# Side-chain swaps in an antibody Fv against the RecR Toprim domain

The target was the Toprim domain of recombination protein RecR from Geobacter metallireducens.

Target sequence: TSLCVVEEPQDLLAVERTRAFRGRYHVLQGALSPLNGVTPDRLRIAELMRRLEEGTVREVVIATNFSVEGETTALYLARQIKPLGIRVTRLAHGIP

Starting Fv, numbered sequentially along each chain: VH: QVQLVQSGAEVKKPGASVKVSCKGSGYDFIDYHYHWVRQAPGQRLEWIGEIDAALNIKRYNQKFKGRVTLTVDISASTAYMELSSLRSEDTAVYYCARSFLGELYLDIWGQGTLVTVSS VL: DVVMTQSPLSLPVTPGEPASISCRSSQSLYDDILGELLNWYLQKPGQSPQLLIYGGSNRYSGVPDRFSGSGSGTDFTLKISRVEAEDVGVYYCMQTDEYPYTFGQGTKVEIK

Predicted complex (target, then binder):
Amino acid sequence: TSLCVVEEPQDLLAVERTRAFRGRYHVLQGALSPLNGVTPDRLRIAELMRRLEEGTVREVVIATNFSVEGETTALYLARQIKPLGIRVTRLAHGIP
Amino acid sequence: QVQLVQSGAEVKKPGASVKVSCKGSGYDFIDYHYHWVRQAPGQRLEWIGEIDAALNIKRYNQKFKGRVTLTVDISASTAYMELSSLRSEDTAVYYCARSFLGELYLDIWGQGTLVTVSS
Amino acid sequence: DVVMTQSPLSLPVTPGEPASISCRSSQSLYDDILGELLNWYLQKPGQSPQLLIYGGSNRYSGVPDRFSGSGSGTDFTLKISRVEAEDVGVYYCMQTDEYPYTFGQGTKVEIK
Repeated sequence: TSLCVVEEPQDLLAVERTRAFRGRYHVLQGALSPLNGVTPDRLRIAELMRRLEEGTVREVVIATNFSVEGETTALYLARQIKPLGIRVTRLAHGIP
Repeated sequence: QVQLVQSGAEVKKPGASVKVSCKGSGYDFIDYHYHWVRQAPGQRLEWIGEIDAALNIKRYNQKFKGRVTLTVDISASTAYMELSSLRSEDTAVYYCARSFLGELYLDIWGQGTLVTVSS
Repeated sequence: DVVMTQSPLSLPVTPGEPASISCRSSQSLYDDILGELLNWYLQKPGQSPQLLIYGGSNRYSGVPDRFSGSGSGTDFTLKISRVEAEDVGVYYCMQTDEYPYTFGQGTKVEIK
């Protein structure tokens, strides 16, 4: 199965409109922001990692925004997930 | 000055447990993952596991699963590795090392702790 | 587990001459998002390991220019353009593509 990770609930709708993904979603409720003190424990990342440990997810699609914070978050997640043997891809979630 | 300082050498009998500490200073402890790597005499480096200080998420080399426990005490800026049911094959130098936000390289290492298991 | 194989295992060198160390993995270490998941460490006599190269080719802060990393996929090389006496020790490659993280056997570089 596939799991798409987005920053905010409304981003789920944006991804759905692209027709680029079919599957389940995980909403982080924000993005990493080192300059503003937003560290991994302030986001729903621990919950994400628990979902992945259940063993049913074969692919994670990272659909955070194409901003400094969104890219920082994408790299962080890829580092945590890649060594688990789960396929990780980056969805280009464009800013118009 | 950024550093990781480990507890001193230990001598243990087979079947005992050992707990090695790794105190970080000069940086924000919670921003890092702490890895443990050992090196038996004449052998290559062997990764034991890691712990994410912020999320308290742990990953273990399956070779050690069931015998190793990784913990952190954020208020003390200290990571711990406990290895139980010690065997003579566990004689090694045990290192801690850190990675920033789980980056996939270990930039600063502790000085190492020799653990000797003998009867 | 991903198997990492280094060659040579022993490398005597003359100071001022180049040195080259090979590392091969049992699977590709390339990731579309993260790049090459291969690092190089040096363990000098009596010391803990120190990071030299990460991501296949990126020198860590403070590492001299004479060290360079190259390669991709399954084959990686560490080069020292002009070996100095302080470069002696055991060099290890490490993969971070898949748990458990694994190291090569080490290459002992020594002055002959």

All structures and binding effects described here were predicted by computation, and none was measured in a laboratory.

## Around target P83 and the P40 patch

Trial 1 made the light-chain swaps T96L and Y101F. Predicted affinity was essentially unchanged, so the starting design remained the current lead. Phenylalanine rested against target P83 as tyrosine had, while leucine, like threonine, only grazed it. The tyrosine hydroxyl appeared to add little in this setting.

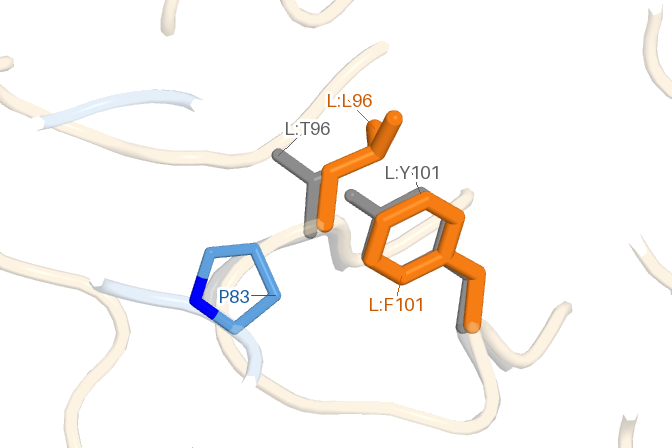
Light-chain Y101F and T96L beside target P83, with old side chains in gray, new ones in orange and target residues in blue. These views use one predicted model apiece and draw its polar contacts as dashes; the description keeps to bonds found in a majority of the models.

Trial 2 paired heavy-chain L55N with light-chain Y101L. Predicted affinity decreased sharply. Heavy-chain L55 had covered target P40, D41 and I45, and light-chain Y101 had lain against target P83. The variant could not be placed reliably on the target, so its contacts were unknown. Putting a polar amide on a largely nonpolar patch was a plausible cost, as was losing the aromatic ring.

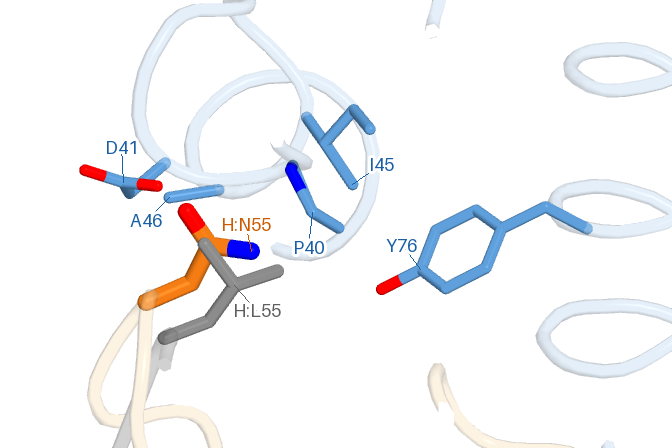
Heavy-chain L55N with target P40, D41, I45, A46 and Y76.

## The target helix bearing Y76 and R79

Trial 3 combined heavy-chain L104E with light-chain D32E. Predicted affinity increased, and this design became the current lead. Heavy-chain E104 lay along target R79 as leucine had, but brought a negative charge that probably suited the arginine. Light-chain position 32 made no stable contact before or after. Elsewhere, light-chain T96 gained hydrogen bonds to target R79, while light-chain D31 stopped packing against target K82.

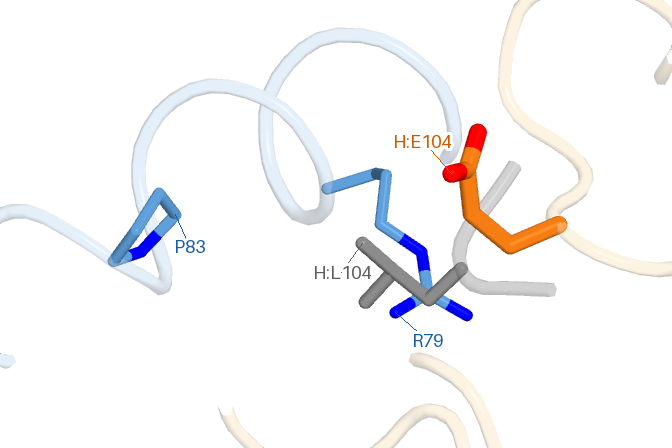
Heavy-chain L104E with target R79 and P83.

Trial 4 introduced heavy-chain D31L and H33F. The pair increased predicted affinity and was carried forward. Leucine settled onto target P34 and T39, and phenylalanine onto target Y76 and Q80, surfaces the old residues had only brushed. Heavy-chain D52 and L55 also closed in on target Y76, though light-chain T96 kept only its backbone bond to target R79. Fuller nonpolar coverage was the likely benefit, with neither swap tested alone.

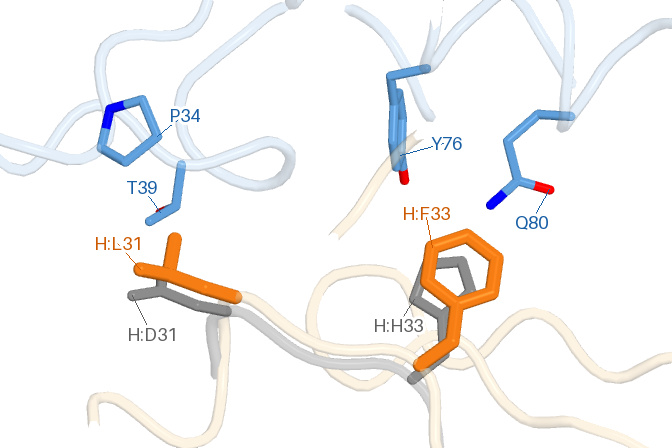
Heavy-chain H33F and D31L with target P34, T39, Y76 and Q80.

In trial 5, heavy-chain F100L and L101Y produced a large decrease in predicted affinity. Position 100 traded its packing against target P34 for a backbone hydrogen bond to target R79. Tyrosine kept the old leucine's contacts with target P40 and Y76 and also reached L32 and P34, while heavy-chain L31 lost target T39. The tyrosine may have been too bulky, or the phenylalanine may have been missed.

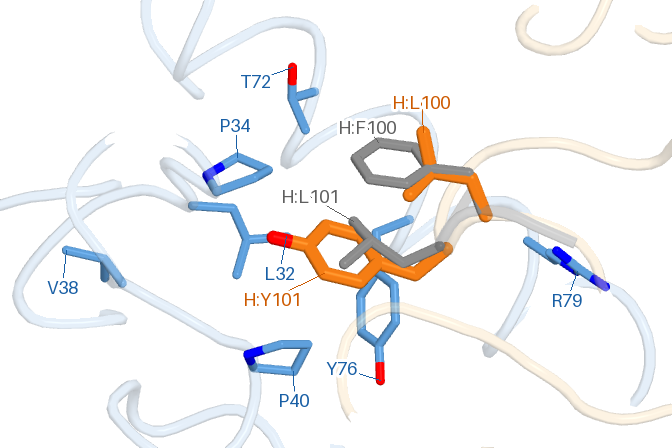
Heavy-chain L101Y and F100L with target L32, P34, V38, P40, T72, Y76 and R79.

## From the target's V88 strand to its T39 loop

Trial 6 tested light-chain I33N and D97Q. Predicted affinity held about level, and neither swap was kept. Isoleucine had packed against target A78, V88, T89 and R90, whereas asparagine hydrogen-bonded to the V88 backbone. Glutamine replaced a salt bridge to target K82 with a hydrogen bond. New polar contacts, including a salt bridge from heavy-chain E103 to target R79, may have offset the losses.

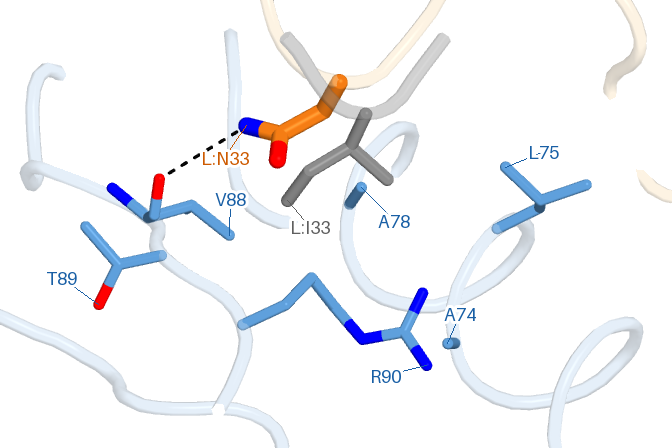
Light-chain I33N with target A74, L75, A78, V88, T89 and R90.

Trial 7 brought together heavy-chain D52T and light-chain T96K, and predicted affinity decreased. Aspartate had hydrogen-bonded to target Y76 and Q80, but threonine scarcely reached Q80. Light-chain position 96 lost its backbone bond to target R79, and heavy-chain R59 shifted from target Q80 and P83 toward E53 and L84. The swaps seemed to disrupt the polar network along the helix.

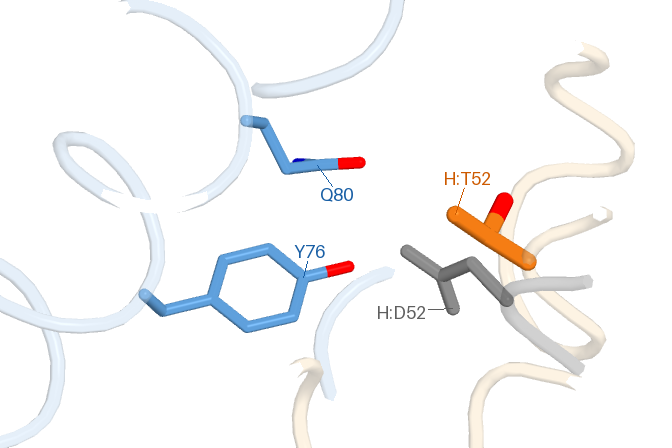
Heavy-chain D52T with target Y76 and Q80.

Trial 8 made the heavy-chain swaps I30N and L101F. Predicted affinity decreased relative to the current lead. Asparagine largely gave up isoleucine's contact with target T39. Phenylalanine added target L32, P34 and T72 to the P40 and Y76 that leucine had covered. As in trial 5, a ring at heavy-chain position 101 touched more surface without a net benefit, although the accompanying swap could have been responsible.

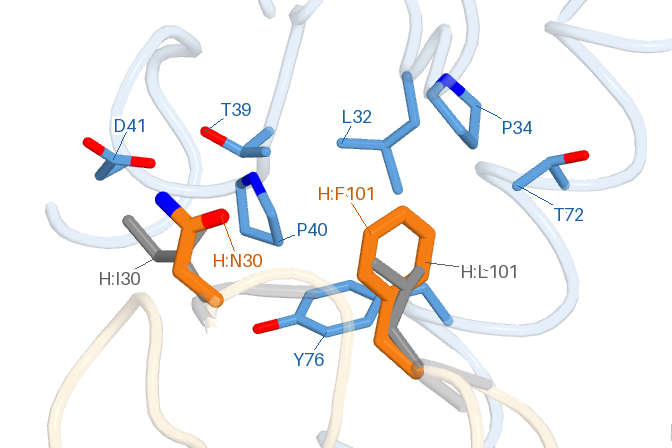
Heavy-chain L101F and I30N with target L32, P34, T39, P40, D41, T72 and Y76.

Heavy-chain I30Y and light-chain T96Q, in trial 9, decreased predicted affinity. Tyrosine kept the contact with target T39 and added a hydrogen bond to target D41. Glutamine, however, had no lasting contact where threonine had bonded to target R79. Heavy-chain L31 also lost target T39, and heavy-chain R59 loosened from target Q80 and P83. These losses apparently outweighed the new bond.

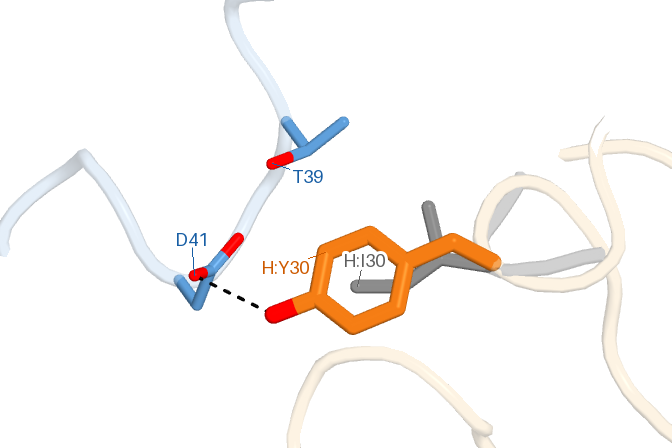
Heavy-chain I30Y with target T39 and D41.

Trial 10 paired light-chain I33A with T96W. The result was a decrease in predicted affinity. Alanine gave up isoleucine's packing on the target strand without the hydrogen bond that asparagine had supplied. Tryptophan, like lysine and glutamine before it, lost the backbone bond to target R79. Either loss could have mattered; the tolerated light-chain T96L had been tried before that bond appeared.

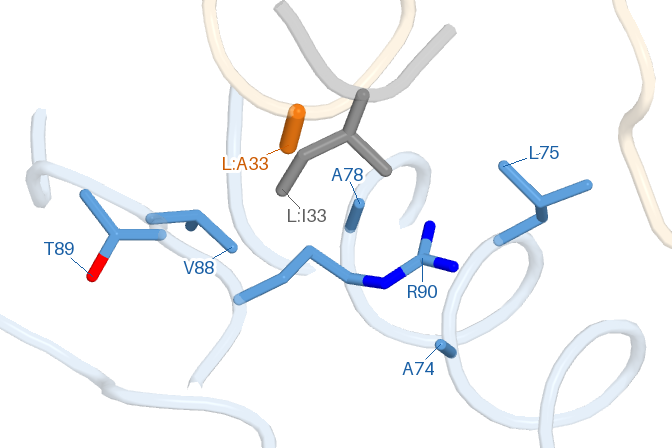
Light-chain I33A with target A74, L75, A78, V88, T89 and R90.

## CDR-H3 and its neighbours on the helix

Trial 11 combined heavy-chain G102S with light-chain D31Q. Predicted affinity increased, and both swaps entered the current lead. Serine fitted against target T72 and L75, where glycine had only skimmed the helix. Glutamine packed against target K82 in place of a salt bridge. Light-chain D97 also lost its bridge to that lysine, but heavy-chain E104 gained one, and heavy-chain F100 and L101 formed backbone hydrogen bonds to target R79. The gain may have reflected a better-seated CDR-H3 as a whole.

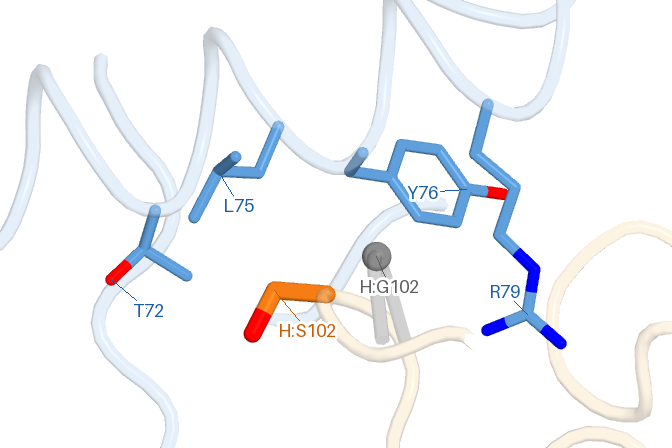
Heavy-chain G102S with target T72, L75, Y76 and R79.

Trial 12 introduced heavy-chain D52L and L101W. Predicted affinity decreased steeply. The new leucine still touched target Y76 but could not replace aspartate's hydrogen bonds to Y76 and Q80. Tryptophan spread onto target L32, P34 and T39 while losing the backbone bond to R79, and heavy-chain F33 came away from target Y76 and Q80. Lost polar pairing and crowding were both plausible causes.

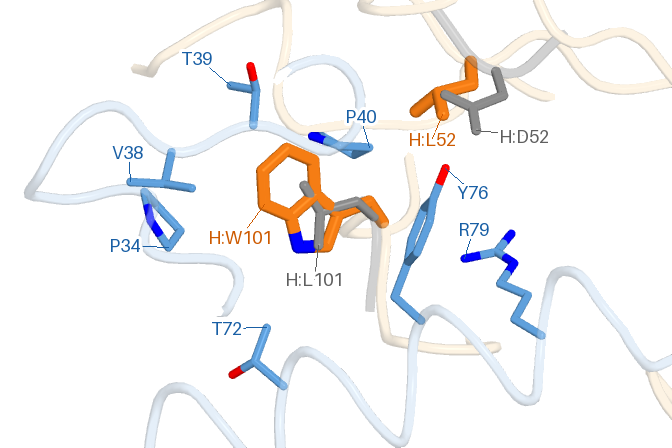
Heavy-chain L101W and D52L with target P34, V38, T39, P40, T72, Y76 and R79.

With heavy-chain L101D and S102V, trial 13 gave a large decrease in predicted affinity. Aspartate retained target Y76 but lost P40 and the backbone bond to R79. Valine kept serine's contacts and added target Y76, while heavy-chain F100 left target P34. Placing a charge in a nonpolar site was probably costly, and the branched valine may have strained the loop.

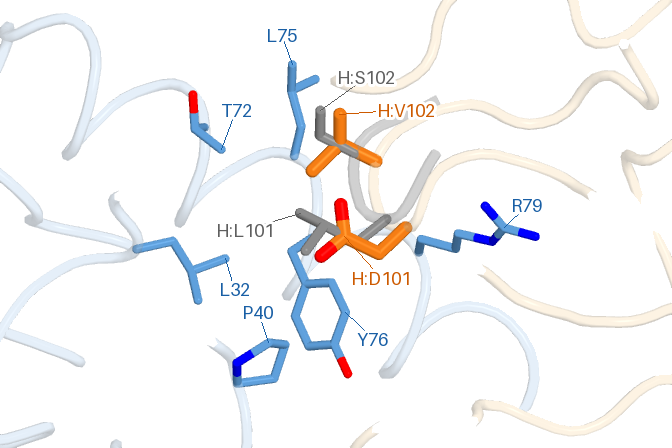
Heavy-chain S102V and L101D with target L32, P40, T72, L75, Y76 and R79.

Trial 14 tested heavy-chain F33Y and S102R, which together decreased predicted affinity. Both kept most of the earlier packing and added hydrogen bonds, tyrosine to target Q80 and arginine to target T72, so their own contacts did not explain the result. The cost may have lain nearby: heavy-chain R59 lost its bond to the target Q80 backbone, heavy-chain L101 its bond to target R79, and light-chain L34 its contact with target L75.

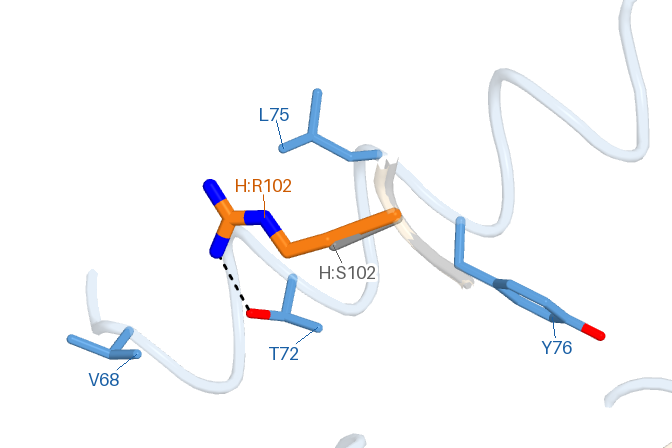
Heavy-chain S102R with target V68, T72, L75 and Y76.

## The heavy-chain residues surrounding target R79

Trial 15 made the heavy-chain swaps S99D and L101D. Predicted affinity decreased. Position 99 exchanged a hydrogen bond to target R79 for a salt bridge, while aspartate at 101 again lost target P40 and the backbone bond to R79. The decrease was milder than in trial 13, perhaps because the bridge partly compensated or because heavy-chain S102 was retained.

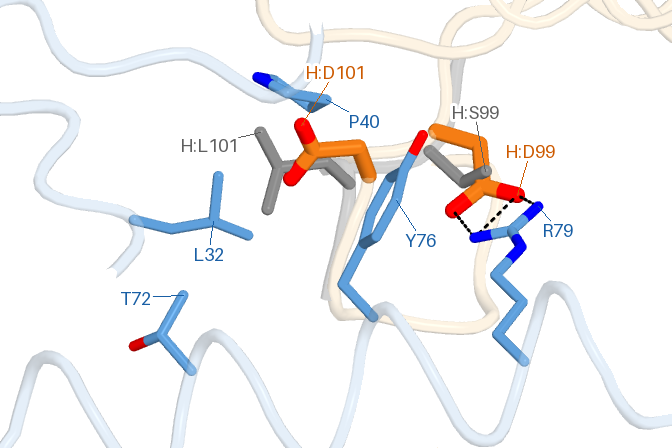
Heavy-chain L101D and S99D with target L32, P40, T72, Y76 and R79.

In trial 16, heavy-chain L55S and S99Y decreased predicted affinity greatly. Leucine had spanned target P40, D41, I45 and Y76, whereas serine hardly reached Y76. Tyrosine still hydrogen-bonded to target R79 and also leaned against it, but heavy-chain F100 lost its backbone bond to that arginine. Together with trial 2, this suggested a need for nonpolar bulk at heavy-chain position 55, though neither trial isolated it.

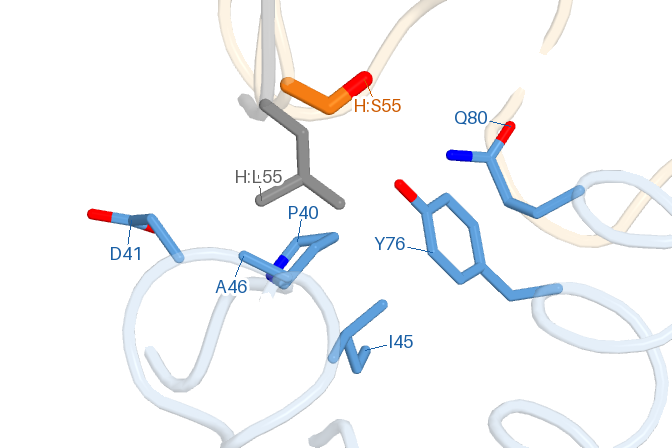
Heavy-chain L55S with target P40, D41, I45, A46, Y76 and Q80.

Trial 17 paired heavy-chain E50L with S99W. Predicted affinity decreased, leaving the current lead in place. Leucine removed glutamate's salt bridge to target R79, and tryptophan offered only packing where serine had hydrogen-bonded. Heavy-chain H35 also lost its bond to the arginine, whose charged group was probably left short of polar partners.

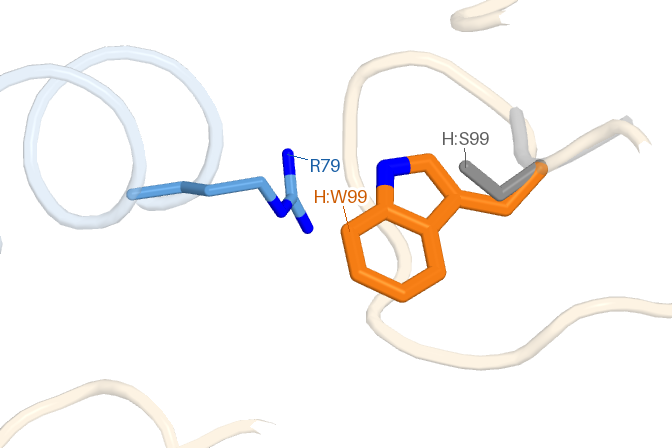
Heavy-chain S99W with target R79.

## The whole interface

The best design came from trial 11, with a large increase in predicted affinity over the start. It carried heavy-chain D31L, H33F, G102S and L104E, and light-chain D31Q and D32E, and its interface was modelled with confidence.

Final design: VH: QVQLVQSGAEVKKPGASVKVSCKGSGYDFILYFYHWVRQAPGQRLEWIGEIDAALNIKRYNQKFKGRVTLTVDISASTAYMELSSLRSEDTAVYYCARSFLSEEYLDIWGQGTLVTVSS VL: DVVMTQSPLSLPVTPGEPASISCRSSQSLYQEILGELLNWYLQKPGQSPQLLIYGGSNRYSGVPDRFSGSGSGTDFTLKISRVEAEDVGVYYCMQTDEYPYTFGQGTKVEIK

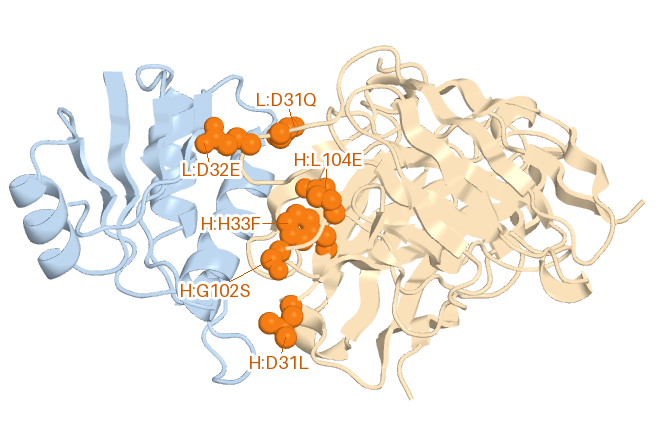
The final complex, with the target in pale blue, the binder in pale orange and side chains that differ from the start as orange spheres.

Because swaps came in pairs, preferences at single positions remained inferences. The predictions favored a polar, acidic setting for target R79: salt bridges from heavy-chain E50 and E104, and hydrogen bonds from heavy-chain H35, S99 and the CDR-H3 backbone. Heavy-chain E104 also paired with target K82, which light-chain Q31, T96, Y99 and Y101 surrounded.

Beside this centre, the predictions favored closely fitted nonpolar side chains: heavy-chain L55 and L101 on target P40 and Y76, heavy-chain L31 and F100 on target P34, and heavy-chain F33 on the helix. They also favored heavy-chain D52 as a hydrogen-bond partner for target Y76 and Q80, and the small heavy-chain S102 against target T72 and L75. At the target strand, light-chain position 33 accepted either isoleucine's packing or asparagine's hydrogen bond.

The predictions argued against polar residues at heavy-chain 55, rings or an acid at heavy-chain 101, bulk at heavy-chain 99 or 102, removing the acids at heavy-chain 50 and 52, and enlarging light-chain T96 once it was hydrogen-bonded. Overall, they favored keeping the polar network around target R79 and Q80 intact over reaching for more surface.